The target is a bacterial DUF1883 domain-containing protein.

Target sequence: MRKSTMNFLHSQFDGGTDSIAEITLDSQANVMLLDETNFRSYQRGSTFRYIGGWAKQSPVRLSPSHHGHWHIVVDLGGYSGQVRAGIRVFQHN

Starting nanobody (VHH), numbered sequentially along the chain: QVQLQESGGGLVQAGDSLRLSCAASGRTDSILSMGWFRQAPGKEREFVAGIFWSDGSTHYADFVKGRFTISRDNVKNTVYLQMNSLKPEDTAVYYCAAIVVLRDGPLWEQTRYWGQGTQVTVSS

In silico complex, binder last:
Amino acid sequence: MRKSTMNFLHSQFDGGTDSIAEITLDSQANVMLLDETNFRSYQRGSTFRYIGGWAKQSPVRLSPSHHGHWHIVVDLGGYSGQVRAGIRVFQHN
Amino acid sequence: QVQLQESGGGLVQAGDSLRLSCAASGRTDSILSMGWFRQAPGKEREFVAGIFWSDGSTHYADFVKGRFTISRDNVKNTVYLQMNSLKPEDTAVYYCAAIVVLRDGPLWEQTRYWGQGTQVTVSS
Repeated sequence: MRKSTMNFLHSQFDGGTDSIAEITLDSQANVMLLDETNFRSYQRGSTFRYIGGWAKQSPVRLSPSHHGHWHIVVDLGGYSGQVRAGIRVFQHN
Repeated sequence: QVQLQESGGGLVQAGDSLRLSCAASGRTDSILSMGWFRQAPGKEREFVAGIFWSDGSTHYADFVKGRFTISRDNVKNTVYLQMNSLKPEDTAVYYCAAIVVLRDGPLWEQTRYWGQGTQVTVSS
């Protein structure tokens, strides 16, 4: 279990609609799947779009909308704090 | 499309208390969370406290421990920061922030809004 010292936990992968990102949480958090453009906007504090949302239960399973490079971000609604999560990506070729 | 108005800042002496308020107006039905940041002269803006709109859960920066309390009034769309045992190190402009999320088909869109800030000055 990783203790975050940043505003978010982050993982990344290449995949598409047949990929599944599975996120396990020990508390409620915002779980987001972002393409490259929206991840850069997230980092800058600009408006961004994402698949996912505030998760009350786990596991959370998300899939990309298209093939590309994707970022999984788990945070506390944009504010600082500690979040613990497990992240697994299942690929289909 | 969300406006934030802070109030309650001022000049106080070390050990005093202040209560800050931030009222949200506009599209307030889409607020995910609200919170407070602060910025002292020559320093970067830093997180102070946050509260989630859905369940009222709160989060605090480490330096706050036990001195500040964030709370909310859902009817007025207002958050409060009760600041007790103030120290000269707490001198800063305090900014309210709101995180707003909107659903757009299968996606969410998140935007952060800022207030104009309210000055808190703590003299020794």

All structures and outcomes here are computed predictions, and none has been checked by experiment.

## Trial 1

Binder S33 hydrogen-bonds to target G77's backbone and rests against Y79. Binder Q110 lies against target F48, pairing backbone to backbone. Claim: the S33→T, Q110→P variant binds better than the starting design, our first incumbent. Agree or disagree?

Result: Disagree; it is predicted to bind far worse, with no reliable pose. Proline lacks a backbone NH and could disrupt the F48 pairing, though neither replacement is tested alone.

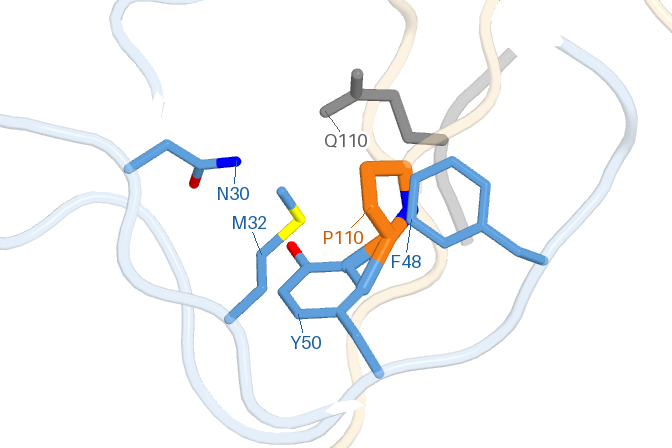
Q110→P near target F48 and Y50, with the old side chain gray, the new one orange and target residues blue. Here and below, any dashes link polar atoms that lie close in one sampled model; the text counts only contacts that most of the models share.

## Trial 2

Binder G35, in CDR1, makes a backbone hydrogen bond to target Y79. Does G35→Y make a weaker binder?

Result: Yes, it is predicted to be weaker. The tyrosine reaches target G77 and G78, but the pose shifts and binder S33 and F37 lose Y79. The ring probably crowds the space Y79 occupied.

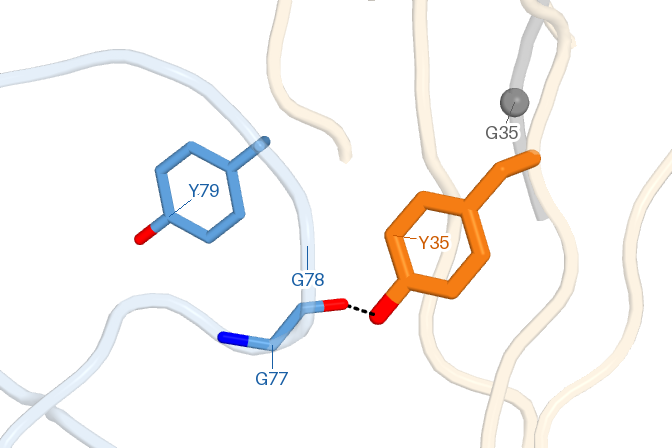
G35→Y beside target G77, G78 and Y79.

## Trial 3

Binder E109, in CDR3, lies against target T47 and R49 and forms a salt bridge with the latter. How does E109→Y compare with the incumbent?

Result: It is predicted to underperform badly, and no dependable pose emerges. A bulky, neutral ring is probably a poor substitute for the carboxylate facing R49.

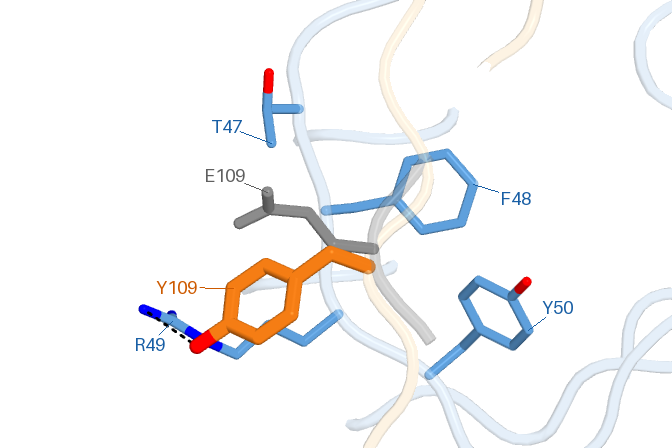
E109→Y near target T47 and R49.

## Trial 4

Binder F52 contacts target W54, L76 and G77. Binder W108 pairs with target Y50's backbone, rests against that residue and hydrogen-bonds to G52's backbone. Evaluate F52→R with W108→N: better, worse or equivalent?

Result: Better, by prediction, so this becomes the incumbent. N108 keeps the tryptophan's contacts, suggesting that a large ring is unnecessary there. R52 retains target W54, where arginine can suit an aromatic face, and its backbone bonds to Y79. That tyrosine trades binder G35, F37 and A97 for I51 and H59. The credit cannot be divided between the replacements.

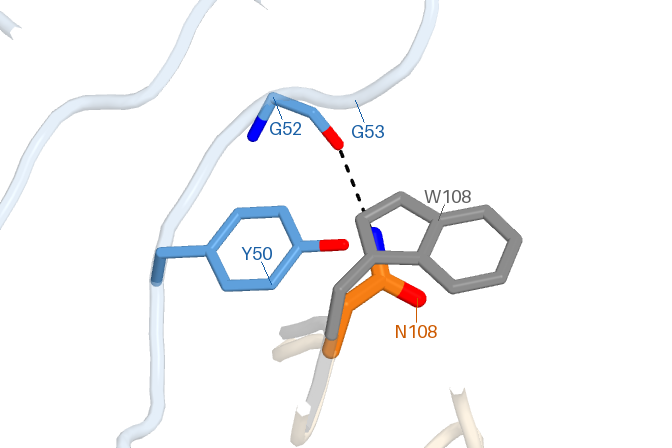
W108→N near target Y50 and G52.

## Trial 5

In CDR3, binder R103 has no lasting target contact, L107 lies against target R49 and I51, and Q110 pairs with target F48. Can R103→P, L107→G and Q110→W together be regarded as beneficial?

Result: No, they are predicted to be highly detrimental, leaving no credible pose. Proline and glycine may reshape the loop, but the cause is not isolated.

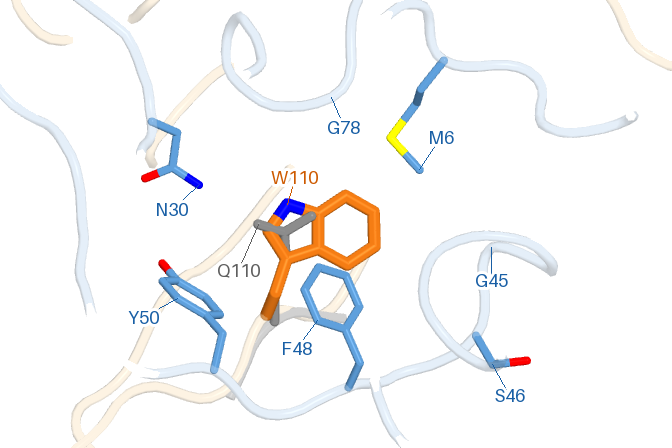
Q110→W near target F48 and Y50.

## Trial 6

Binder L102 has no persistent target contact, while L107 still meets target R49 and I51, and Q110 meets F48. Claim: the L102→R, L107→G, Q110→W variant beats the incumbent. Agree or disagree?

Result: Disagree; modelled binding is worse. R102 gains no stable partner. W110 keeps target F48 and adds Y50, but G107 only grazes the target, and the binder's E109 salt bridge and T111 hydrogen bond disappear. Losing leucine may loosen this stretch.

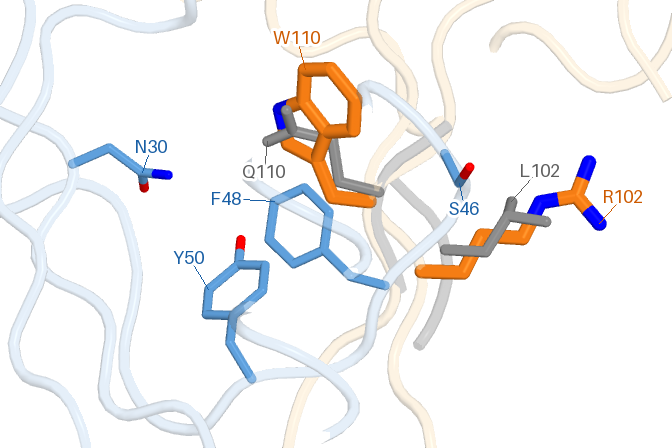
Q110→W and L102→R, with target F48 and Y50.

## Trial 7

Binder G50, in CDR2, only brushes target Y79, as binder V101 does target Y50. Do G50→R and V101→Y weaken binding?

Result: Yes, greatly, according to the prediction, which finds no trustworthy pose. Both add considerable bulk, and either could obstruct docking.

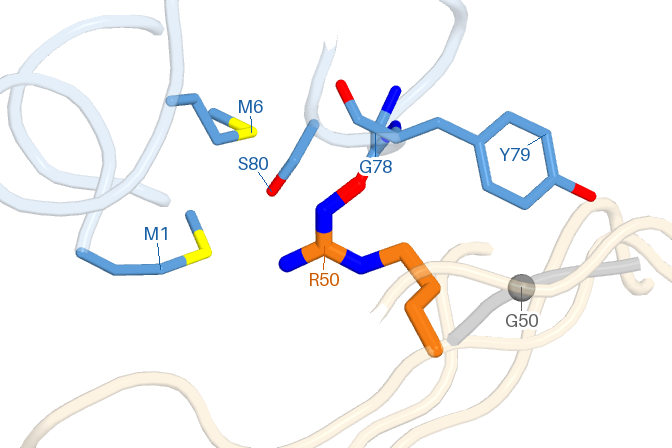
G50→R near target G78, Y79 and S80.

## Trial 8

Binder I99, in CDR3, makes faint contact with target G77. How does I99→D compare with the incumbent?

Result: It is expected to underperform. D99 merely skims target G77, G78 and Y79, and binder D104 loses its salt bridge to target R49. These uncharged neighbours probably offer little compensation for a carboxylate.

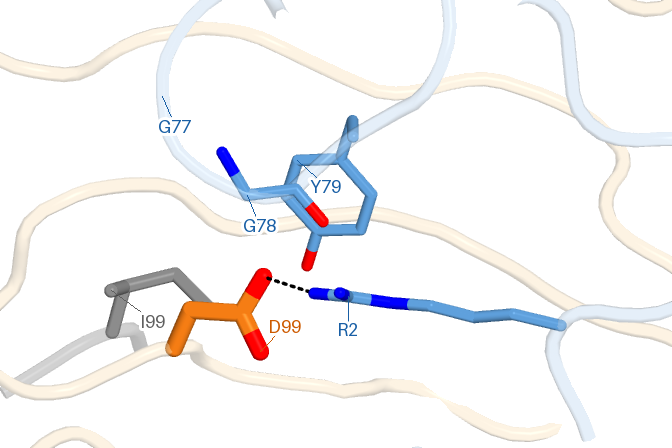
I99→D beside target G77, G78 and Y79.

## Trial 9

In CDR2, binder I51 bonds through its backbone to target Y79, which binder S57 touches lightly. Evaluate I51→V with S57→D: better, worse or equivalent?

Result: About equivalent in the prediction, and the incumbent stays. Neither new residue holds a target contact, suggesting that the I51 bond is dispensable.

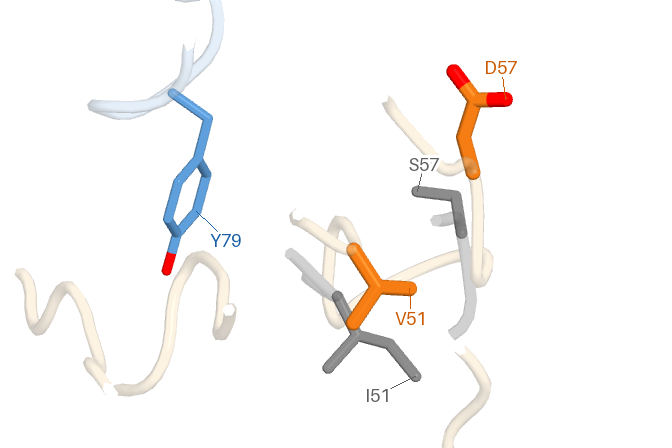
I51→V and S57→D with target Y79.

## Trial 10

Binder L102, in CDR3, has no consistent partner on the target. Can L102→R alone be regarded as beneficial?

Result: Yes, it is predicted to be beneficial and joins the incumbent. R102 has no consistent partner either. Binder L32 gains target G77, and binder I51 loses its bond to Y79. These contacts do not explain the gain.

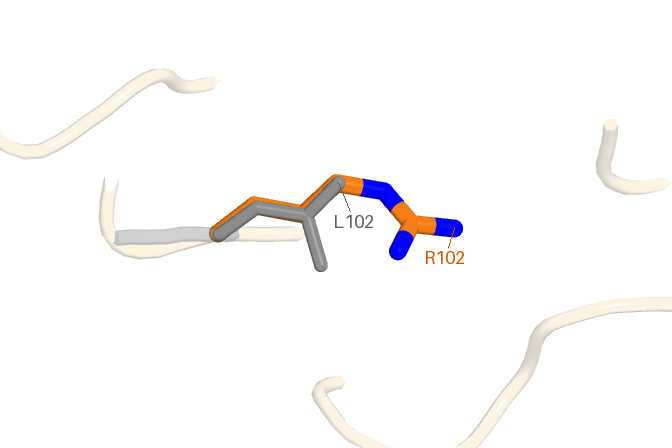
L102→R, with no target residue near enough to draw.

## Trial 11

Binder S54, in CDR2, makes no sustained contact. Binder L107 rests against target I51, and Q110 pairs with target F48. Claim: the S54→D, L107→G, Q110→W variant beats the incumbent. Agree or disagree?

Result: Disagree; computed binding is worse. The pose shifts, D54 scarcely reaches target K56, and G107 only grazes Y50 and I51, although W110 again adds Y50. Losing leucine's hydrophobic contact is a plausible cause.

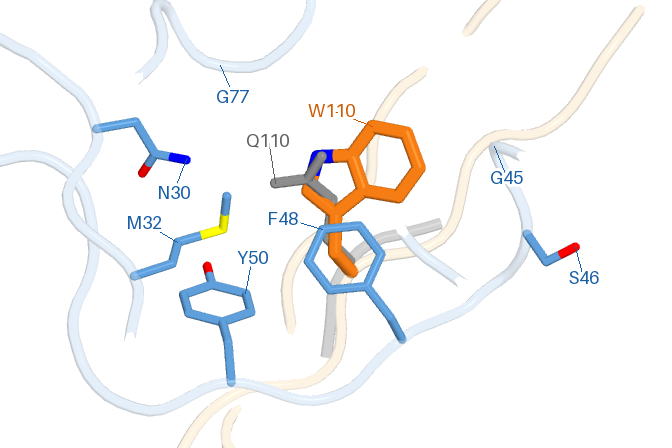
Q110→W among target N30, F48 and Y50.

## Trial 12

Binder L32, in CDR1, lies against target G77. Binder S54 has no regular partner, and Q110 pairs with target F48. Do L32→D, S54→D and Q110→W make a weaker binder?

Result: Not weaker; predicted to be stronger, in fact, and all three enter the incumbent. D32 gives up its contact, but binder D54 and D55 form salt bridges with target K56. W110 keeps its backbone pairing and lies against target F48 and Y50, aromatic neighbours that should suit it. Compared with trial 11, this both keeps L107 and adds D32, so neither difference is isolated.

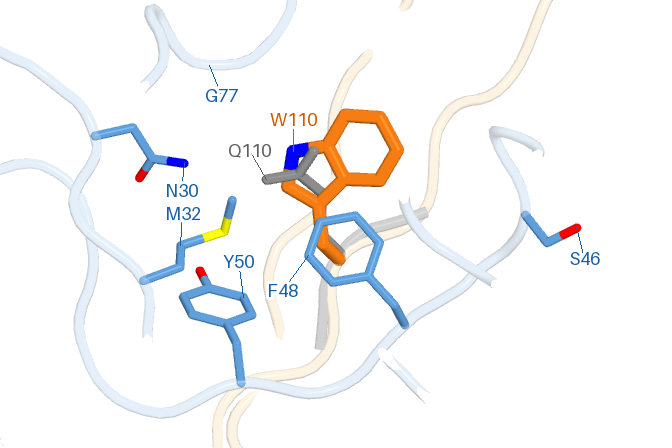
Q110→W with target M32, F48 and Y50.

## Trial 13

Binder G50 lightly touches target Y79, V101 brushes target Y50, and D104 forms a salt bridge with target R49. How does the G50→P, V101→I, D104→F variant compare with the incumbent?

Result: It is predicted to outperform the incumbent and replaces it. P50 nestles against target Y79, joined by binder F37 and I99, while I101 remains peripheral. F104 lies against target R49, possibly a cation–π contact. A snugger hydrophobic pocket for Y79 may help, but no replacement earns individual credit.

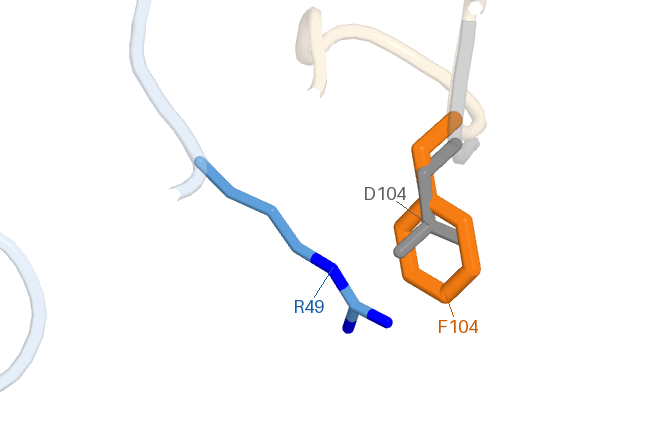
D104→F beside target R49.

## Trial 14

Binder I99 now contacts target Y79, F104 rests against target R49, and E109 forms a salt bridge with that arginine. Evaluate I99→Y, F104→Q and E109→Q together: better, worse or equivalent?

Result: Far worse, as modelled. Y99 meets target G77 and G78 instead of Y79, Q104 hardly reaches R49, and Q109 stays in contact without the salt bridge. Binder R112 also loses its bond to target G78. Weakening the hold on both R49 and Y79 probably contributes.

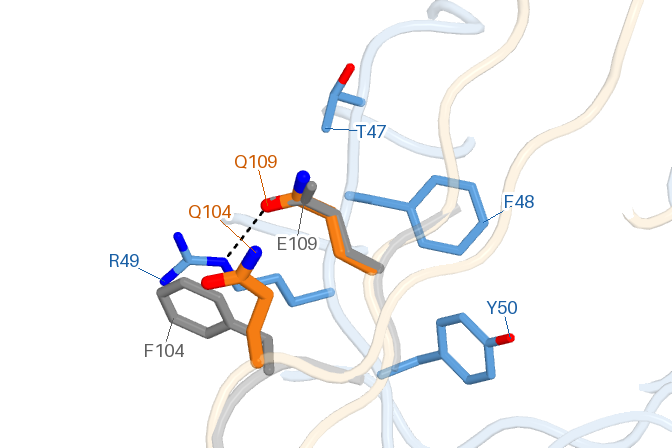
E109→Q and F104→Q near target T47 and R49.

## Trial 15

Binder G35 now only skims target Y79. Can G35→S be regarded as beneficial?

Result: No, it is predicted to be detrimental. S35 holds no contact, binder S33 loses target Y79, and binder R112 loses its bond to G78. Even a small side chain seems to disturb this pocket.

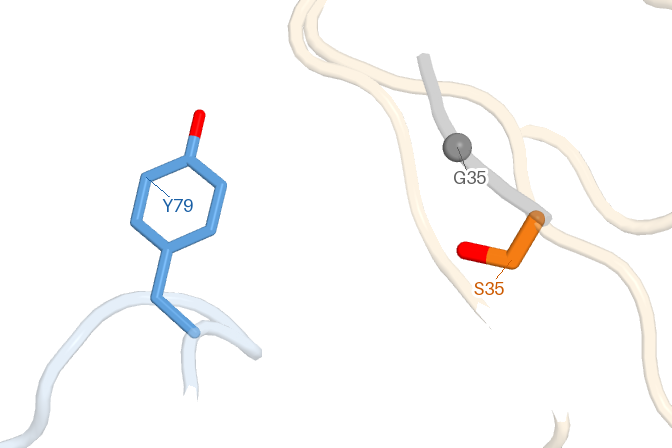
G35→S near target Y79.

## Trial 16

Binder G35 borders target Y79, and binder L107 lies across target R49, Y50 and I51. Claim: the G35→L, L107→A variant beats the incumbent. Agree or disagree?

Result: Disagree; predicted binding is far worse. The pose shifts, L35 holds no contact, and binder S33 and F37 lose Y79. A107 only brushes target Y50 and I51. Crowding at one position and lost bulk at the other may both contribute.

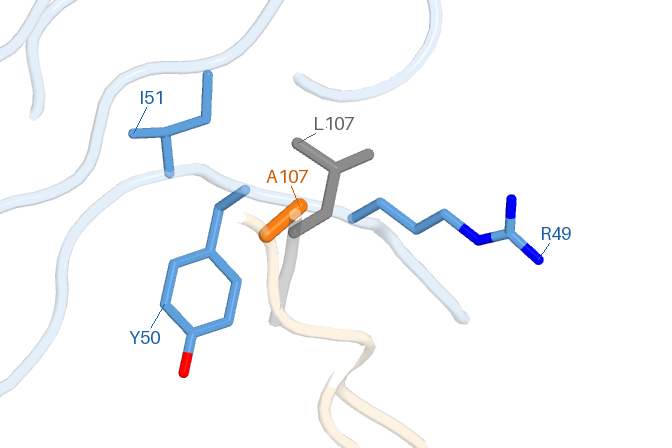
L107→A near target R49, Y50 and I51.

## What the predictions favor

The best design comes from trial 13 and carries L32→D, G50→P, F52→R, S54→D, V101→I, L102→R, D104→F, W108→N and Q110→W. It is predicted to bind far better than the start, with a confidently modelled interface.

Final sequence: QVQLQESGGGLVQAGDSLRLSCAASGRTDSIDSMGWFRQAPGKEREFVAPIRWDDGSTHYADFVKGRFTISRDNVKNTVYLQMNSLKPEDTAVYYCAAIVIRRFGPLNEWTRYWGQGTQVTVSS

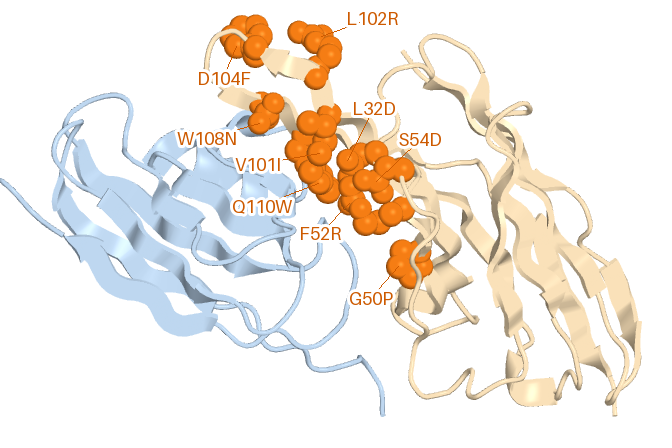
The final complex, with the target pale blue, the binder pale orange and side chains that differ from the start as orange spheres.

The predictions favor a largely hydrophobic pocket for target Y79, lined by binder F37, F47, P50 and I99, with S33 supplying a hydrogen bond. Position 35 does best as glycine, apparently because it leaves room.

They also favor CDR3 running along the target's F48–Y50 strand, with binder N108 and W110 pairing backbone to backbone. The best design places a hydrophobic L107 against target I51, an aromatic W110 against F48 and Y50, and both an acidic E109 and an aromatic F104 at R49. Binder T111 and R112 add hydrogen bonds to target T47 and G78.

In CDR2, binder R52 rests against target W54, and acidic D54 complements K56. R102 helps in the predictions without a lasting contact. Many of these residues arrived in groups, so their separate contributions remain uncertain.

The predictions argue against any of the side chains tried at binder position 35, aspartate at 99 and loss of the acid at 109. On evidence from combined replacements only, they also discourage shrinking L107, proline at 103 or 110, and bulky residues at 50, 99 or 101.